The target is a DUF386 domain-containing protein from Planctomycetota.

Target sequence: MIVDHIKNHAKYMHLPHRILRAIEYLASTDFTFVENGQYELDGKNLVSIVNRYKTKLPEQAVWESHRKYIDVQFMAGGSERVGHISLANAPAIKSPYSSEKDVIFYEPGTEYFEAPMGTFMIFYPDDIHAPSLALGTPPTPTEVVKVVVKVAV

Starting minibinder: QPPSPEEDEEDRKIILALSQLYIRAVFLAFVLRREKRMVKRMIKEGGGGDEELRRILKRLERALKIVEAIRAILEEIIERMRERMRERQQ

Modelled complex:
Amino acid sequence: MIVDHIKNHAKYMHLPHRILRAIEYLASTDFTFVENGQYELDGKNLVSIVNRYKTKLPEQAVWESHRKYIDVQFMAGGSERVGHISLANAPAIKSPYSSEKDVIFYEPGTEYFEAPMGTFMIFYPDDIHAPSLALGTPPTPTEVVKVVVKVAV
Amino acid sequence: QPPSPEEDEEDRKIILALSQLYIRAVFLAFVLRREKRMVKRMIKEGGGGDEELRRILKRLERALKIVEAIRAILEEIIERMRERMRERQQ
């Protein structure tokens, strides 16, 4: 897992080409001008998904991983709480791998971090993650603009 | 009268197409900036006297200027489309 502010994108110039293109796309795009939807940046090898939503309450958390794609997620607007756990410490599997959806679901982990506006996150296949969660005490749903770039392994 | 489902669907298709064009312009500007940096480096390493490289640099600068103008026009059109859609749904 990599988590950093998008302003630090120059630190990651040594990463694989498709991941670099994802980061550069995120750093150079003003998403206020981009509608919700899917955008093929390089066919199925690099797909941007732009979404606007309210963050979820903790009981709605979905813990997942992917096998065919690396997730490069970016907070273009707003902030959210994100759960993370390494596959090496995986909780029990809740739903087995679906090749159609490229997803595995897990029972909840216990560790979380905050992703403020401007944060990008790289989730590799061994990074179990639960994104889109509400911040605050008590957790308070807020609006976010989230970009997920799917990078083919 | 509130917009029909058909009108909303058509408007979404237009905005999605404009968003696609905007993203493509962003990528083209990125490529042109990278090529410009490379050509500038080649000129510097060669002592600045290569007239062919200087002509290439000027063409890249012109192309980048055009792409940035297209980005600005797309931003303006997208904002105007959104304003019209908001007004229609009130």

All structures and binding effects described here are computed, and none has been measured.

## Step 1: L16F + E75F + I78F

In the starting design, our first template, Leu16 on the binder's first helix packs against the target's Tyr39. Glu75 and Ile78, on the second helix, rest against the target's Phe33. The result is a large predicted loss, with no reliable binding pose. Three new rings may crowd the interface, but we cannot single one out.

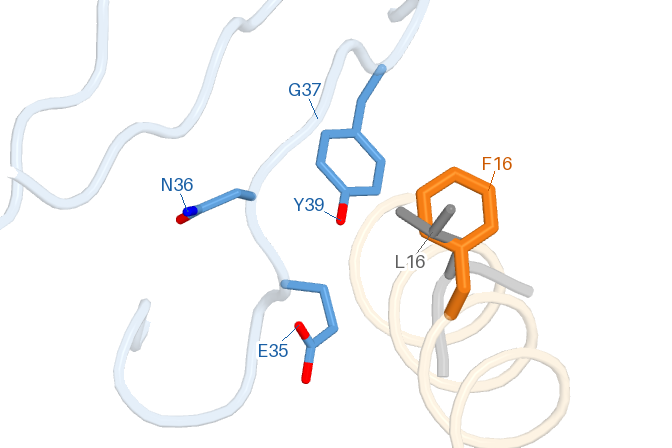
L16F near target Glu35 and Tyr39, with the old side chain gray, the new one orange and target residues blue. These views use one predicted model apiece and draw its polar contacts as dashes; the text follows the consensus of the predictions, so the two can differ.

## Step 2: Q20K + A69V + R71K

The binder's Gln20 lies against target Tyr39, Ala69 has no lasting contact, and Arg71 grazes target Ser28. Predicted binding hardly moves, so the template stays. Lys20 still meets Tyr39, probably through its hydrocarbon stem, while Val69 and Lys71 make no consistent contact.

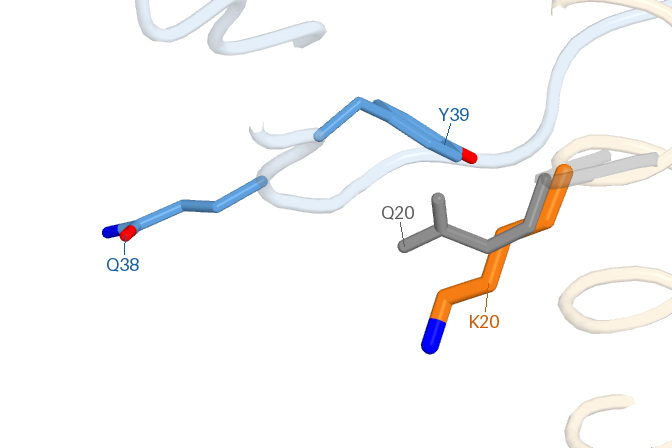
Q20K beside target Gln38 and Tyr39.

## Step 3: L16P + E75D

These changes replace the binder's Leu16, which touches target Tyr39, and Glu75, which touches target Phe33. A large predicted loss follows, and the binder has no dependable placement. Proline lacks the backbone NH that a helix needs, and aspartate has less reach than glutamate; either could contribute.

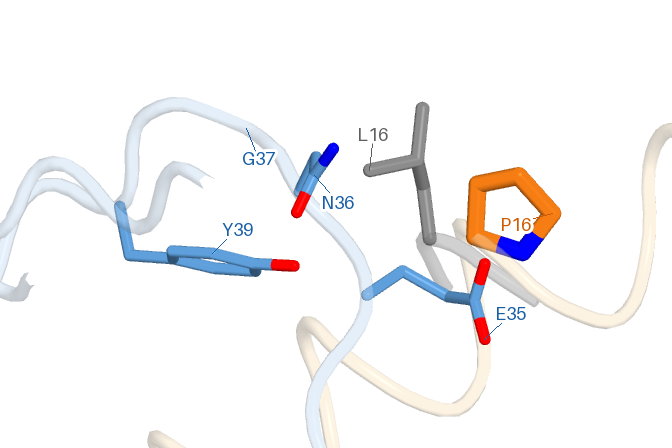
L16P near target Glu35 and Tyr39.

## Step 4: R34L

Arg34, on the binder's first helix, has no regular partner on the target. The prediction is essentially unchanged, and we keep the template. Leu34 finds no partner either, which likely explains the indifference, although binder Arg71 picks up a hydrogen bond to the backbone of target Ser28.

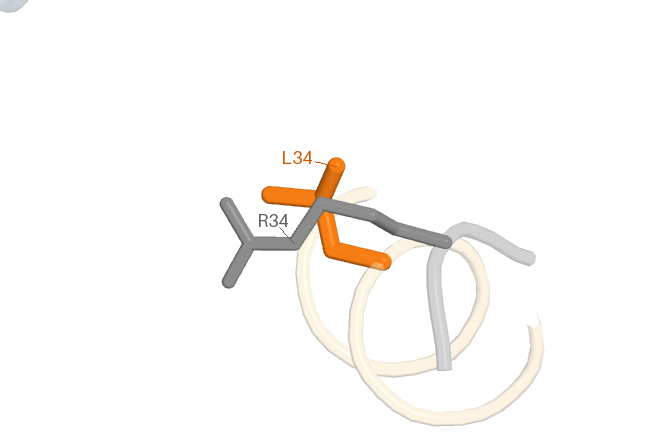
R34L, with no target residue close enough to draw.

## Step 5: Q20K

Now the binder's Gln20, which packs on target Tyr39, is changed alone. There is neither a predicted gain nor a loss, and the change is set aside. Lysine preserves the packing, while binder Arg12 loses its salt bridge to target Glu35, apparently at little cost.

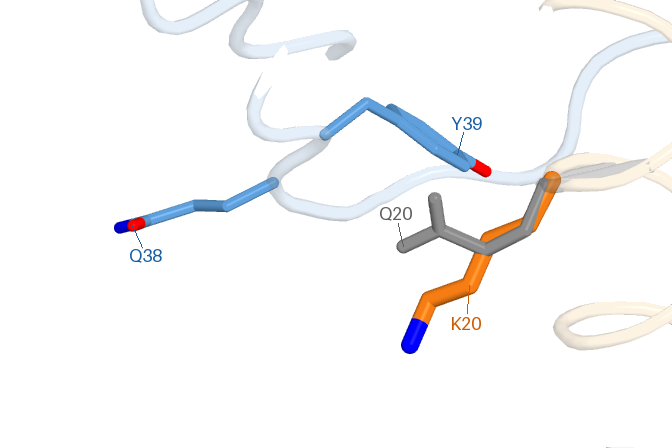
Q20K with target Gln38 and Tyr39.

## Step 6: Q20Y + I23V + E75D

The binder's Ile23 sits among the target's Tyr25, Val34 and Tyr39, while Gln20 touches Tyr39 and Glu75 touches Phe33. Together the changes bring a large predicted loss. No credible pose remains to inspect. Shortening Ile23 and Glu75 could weaken packing, or Tyr20 could be too bulky.

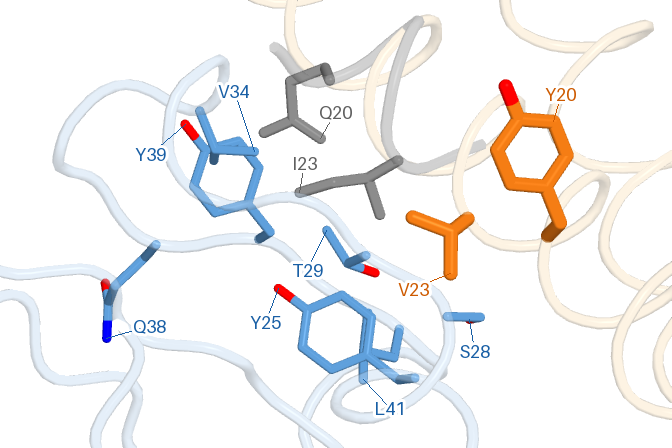
I23V and Q20Y near target Tyr25, Val34 and Tyr39.

## Step 7: F27Y

The binder's Phe27 packs against the target's Tyr25 and Leu41. Adding a hydroxyl gives a predicted gain, and this design becomes the template. Tyr27 lies against target Arg21 instead, and binder Arg12 loses its salt bridge to Glu35. A ring with a polar tip may suit this charged stretch of target helix, though the contacts alone do not establish why.

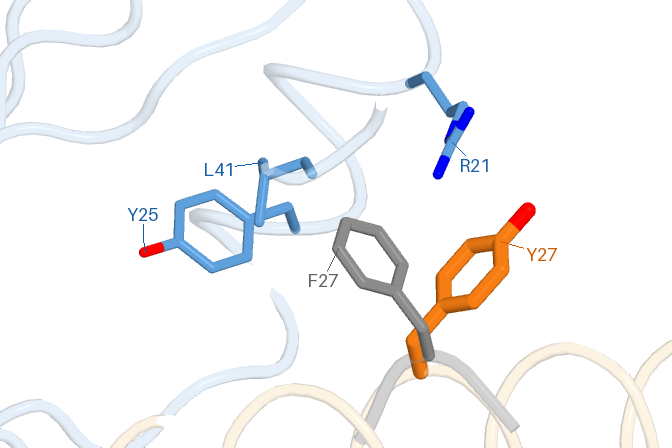
F27Y among target Arg21, Tyr25 and Leu41.

## Step 8: L16H + I78F

In the template, Leu16 contacts target Tyr39 and Ile78 contacts target Phe33. The pair yields a predicted gain, and both changes carry forward.

His16 keeps the packing and adds a hydrogen bond to the backbone of target Gln38. Phe78 spreads across the target loop of Phe33, Val34 and Glu35, and binder Ser19 gains a hydrogen bond to Tyr39. Either change could be responsible. I78F also appeared in step 1, so that loss probably arose from its companions or its context.

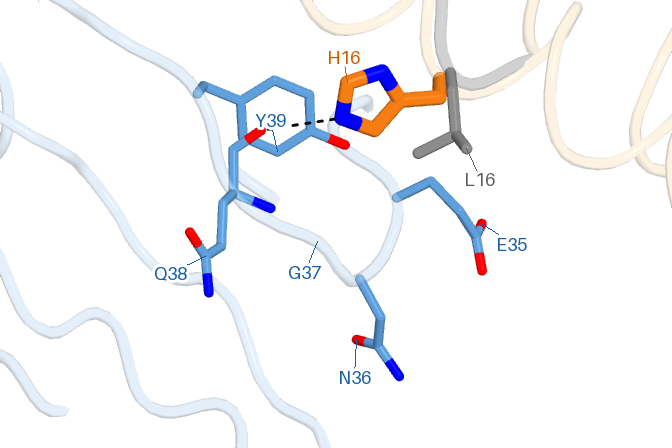
L16H near target Gln38 and Tyr39.

## Step 9: H16M + I23V + F78I

The binder's His16 bonds to the backbone of target Gln38, Ile23 meets Tyr25, Val34 and Tyr39, and Phe78 covers Phe33 through Glu35. Here we get a predicted loss, and the template stands.

Met16 packs on Tyr39 without the hydrogen bond, Val23 keeps the same neighbors, and Ile78 reaches only Phe33. Binder Gln20 takes over bonding to Gln38, but Val26, Tyr27 and Glu79 lose contacts. Thinner packing overall is a plausible cause.

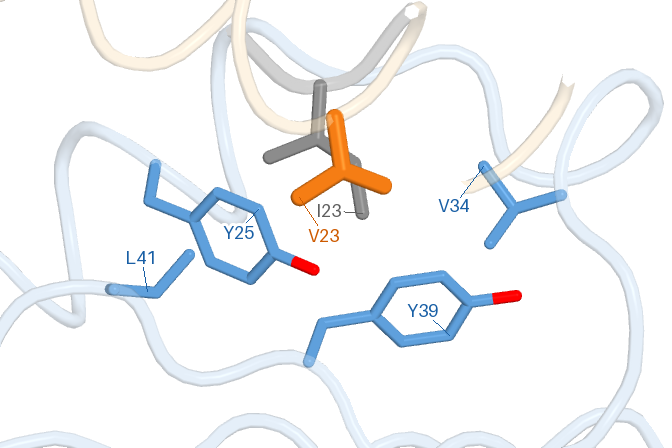
I23V among target Tyr25, Val34 and Tyr39.

## Step 10: F30G

The ring of binder Phe30 rests on target Glu24. Removing it produces a predicted loss, so phenylalanine stays. Gly30 makes no stable contact, and the hydrogen bonds from binder His16 to Gln38 and Ser19 to Tyr39 disappear. Binder Arg34 also comes near the like-charged target Arg21. The ring probably helps seat the helix, which flexible glycine may also destabilize.

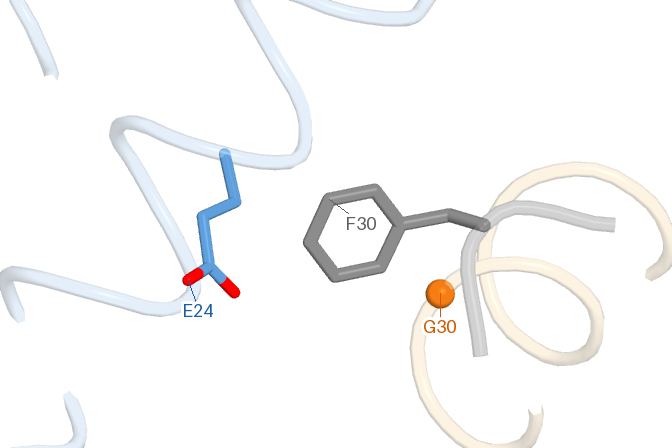
F30G beside target Glu24.

## Step 11: V26I

Val26 of the binder packs on the target's Ser28. The extra carbon leads to a predicted loss and is not kept. Ile26 still touches Ser28, but binder His16 bonds to Tyr39 instead of Gln38, Ser19 loses its bond to Tyr39, and Phe78 leaves Glu35. Added bulk here may nudge the whole binder out of position.

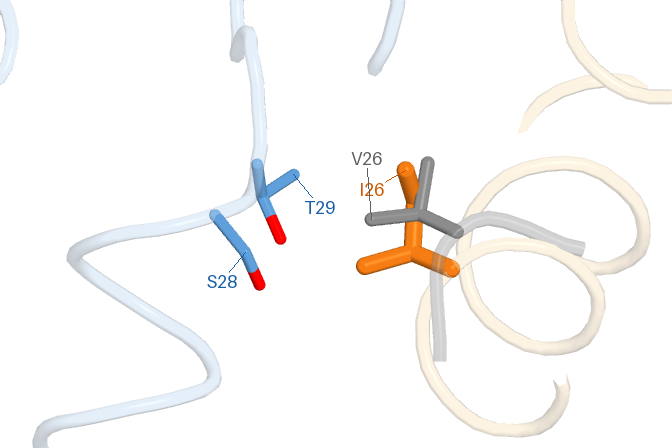
V26I beside target Ser28 and Thr29.

## Step 12: V26S + F78Y + E79R

The template's Val26 touches target Ser28, Phe78 spans Phe33 through Glu35, and Glu79 lies on Phe33. This combination is a predicted gain and supplies the new template.

Ser26 only brushes Ser28 and Thr29. Tyr78 keeps Phe33 and Val34 and hydrogen-bonds to Glu35, while Arg79 still packs on Phe33. Binder Tyr27 now hydrogen-bonds to target Glu24, Tyr22 reaches Asp30, and Phe30 reaches His9, although Arg82 loses its bond to the Thr32 backbone. A smaller residue 26 may let the helix settle closer, and arginine may suit the acidic loop, but the individual contributions are unresolved.

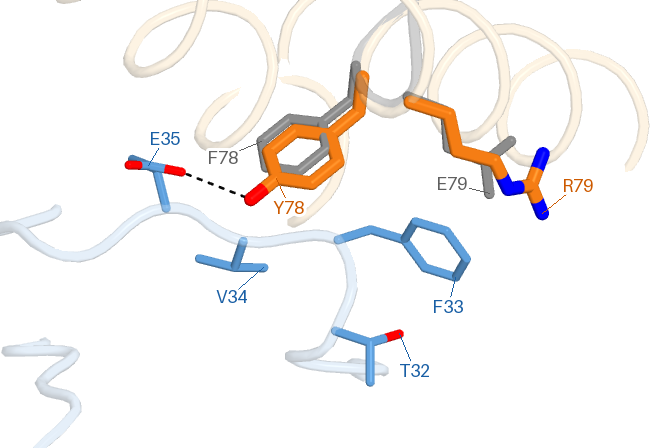
F78Y and E79R near target Phe33, Val34 and Glu35.

## Step 13: H16M + I23V + Y78V

The binder's His16 and Tyr78 hydrogen-bond to target Gln38 and Glu35, respectively, and Ile23 packs among Tyr25, Val34 and Tyr39. Replacing all three ends in a predicted loss, leaving the template in place.

Met16 and Val23 retain their packing partners, but Val78 touches only Phe33. Both hydrogen bonds go, though binder Gln20 again bonds to Gln38, and binder Glu75 sits near the like-charged target Asp30. As in step 9, reduced coverage of the loop may contribute.

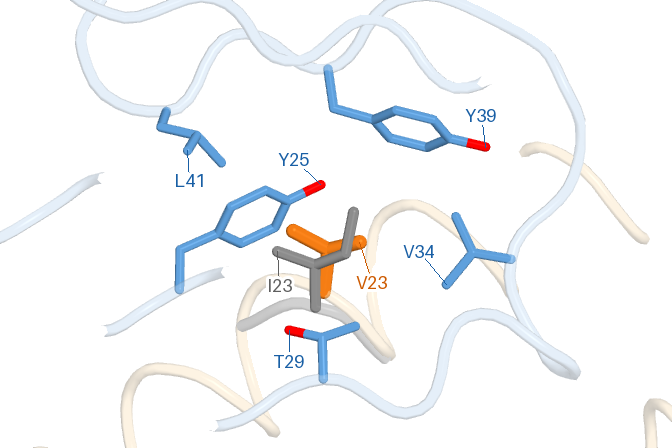
I23V near target Tyr25, Val34 and Tyr39.

## Step 14: S19N + F30N + R79E

Binder Ser19 fits against target Val34 and Tyr39 and bonds to the Glu35 backbone. Phe30 contacts His9, Glu24 and Ser28, and Arg79 contacts Phe33. The predicted loss is large, with no trustworthy pose, and nothing carries forward. Crowding at 19 or the missing ring at 30 seems a likelier cause than Glu79, which earlier templates tolerated.

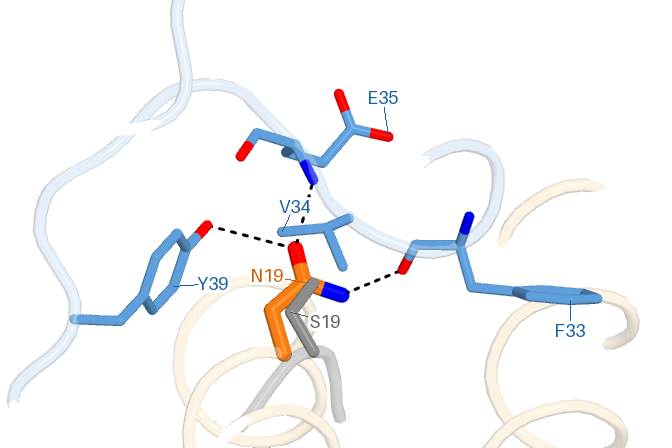
S19N near target Val34, Glu35 and Tyr39.

## Step 15: Y22R + S26T

Binder Tyr22 covers the target's Thr29, Asp30, Phe33 and Val34, while Ser26 lightly touches Ser28 and Thr29. These changes give a large predicted loss and no convincing pose. Arginine may be a poor substitute for the broad ring. Threonine adds bulk, but it is about the size of the original valine, so size alone is an unlikely explanation.

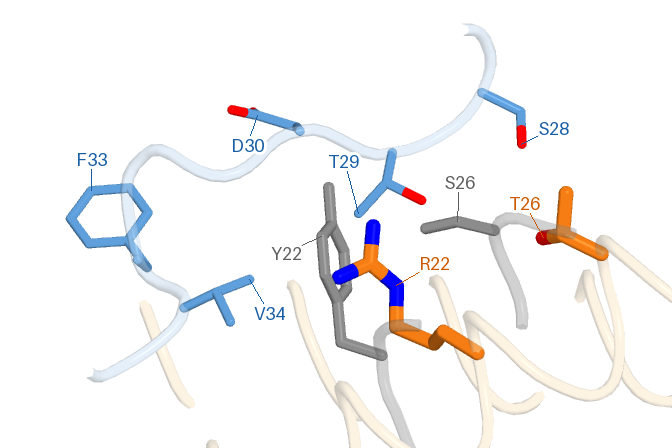
Y22R and S26T near target Ser28, Thr29, Asp30, Phe33 and Val34.

## What the target wants

The best design comes from step 12 and carries L16H + V26S + F27Y + I78Y + E79R. It shows a large predicted gain over the start, with a confidently modelled interface.

Final sequence: QPPSPEEDEEDRKIIHALSQLYIRASYLAFVLRREKRMVKRMIKEGGGGDEELRRILKRLERALKIVEAIRAILEEIYRRMRERMRERQQ

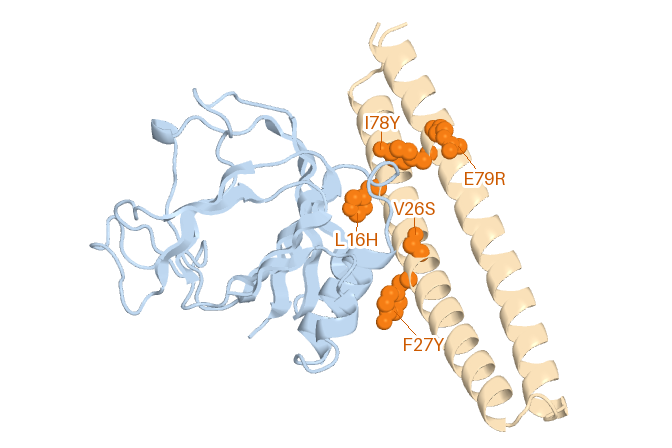
The final complex, with the target pale blue, the binder pale orange and side chains that differ from the start as orange spheres.

The predictions favor covering the target's Phe33, Val34 and Tyr39 while supplying polar partners for nearby acids and backbone. On the binder's first helix, that means histidine at 16 for the Gln38 backbone, a small serine at 19, an aromatic ring at 22, hydrophobic isoleucine at 23 and a small residue at 26. Tyr27 and Phe30 meet target Glu24, with which binder Arg34 forms a salt bridge in the final model. On the second helix, Glu75 and Arg79 offer long side chains to Phe33, Tyr78 combines packing with a hydrogen bond to Glu35, and Arg82 pairs with the same acid.

Position 20 accepts glutamine or lysine. The clearest changes to avoid are glycine at 30 and isoleucine at 26, each a predicted loss alone. The predictions also discourage proline at 16, replacing Ser19, Tyr22 or Glu75, and shrinking 23 or 78, although that evidence comes only from combined changes.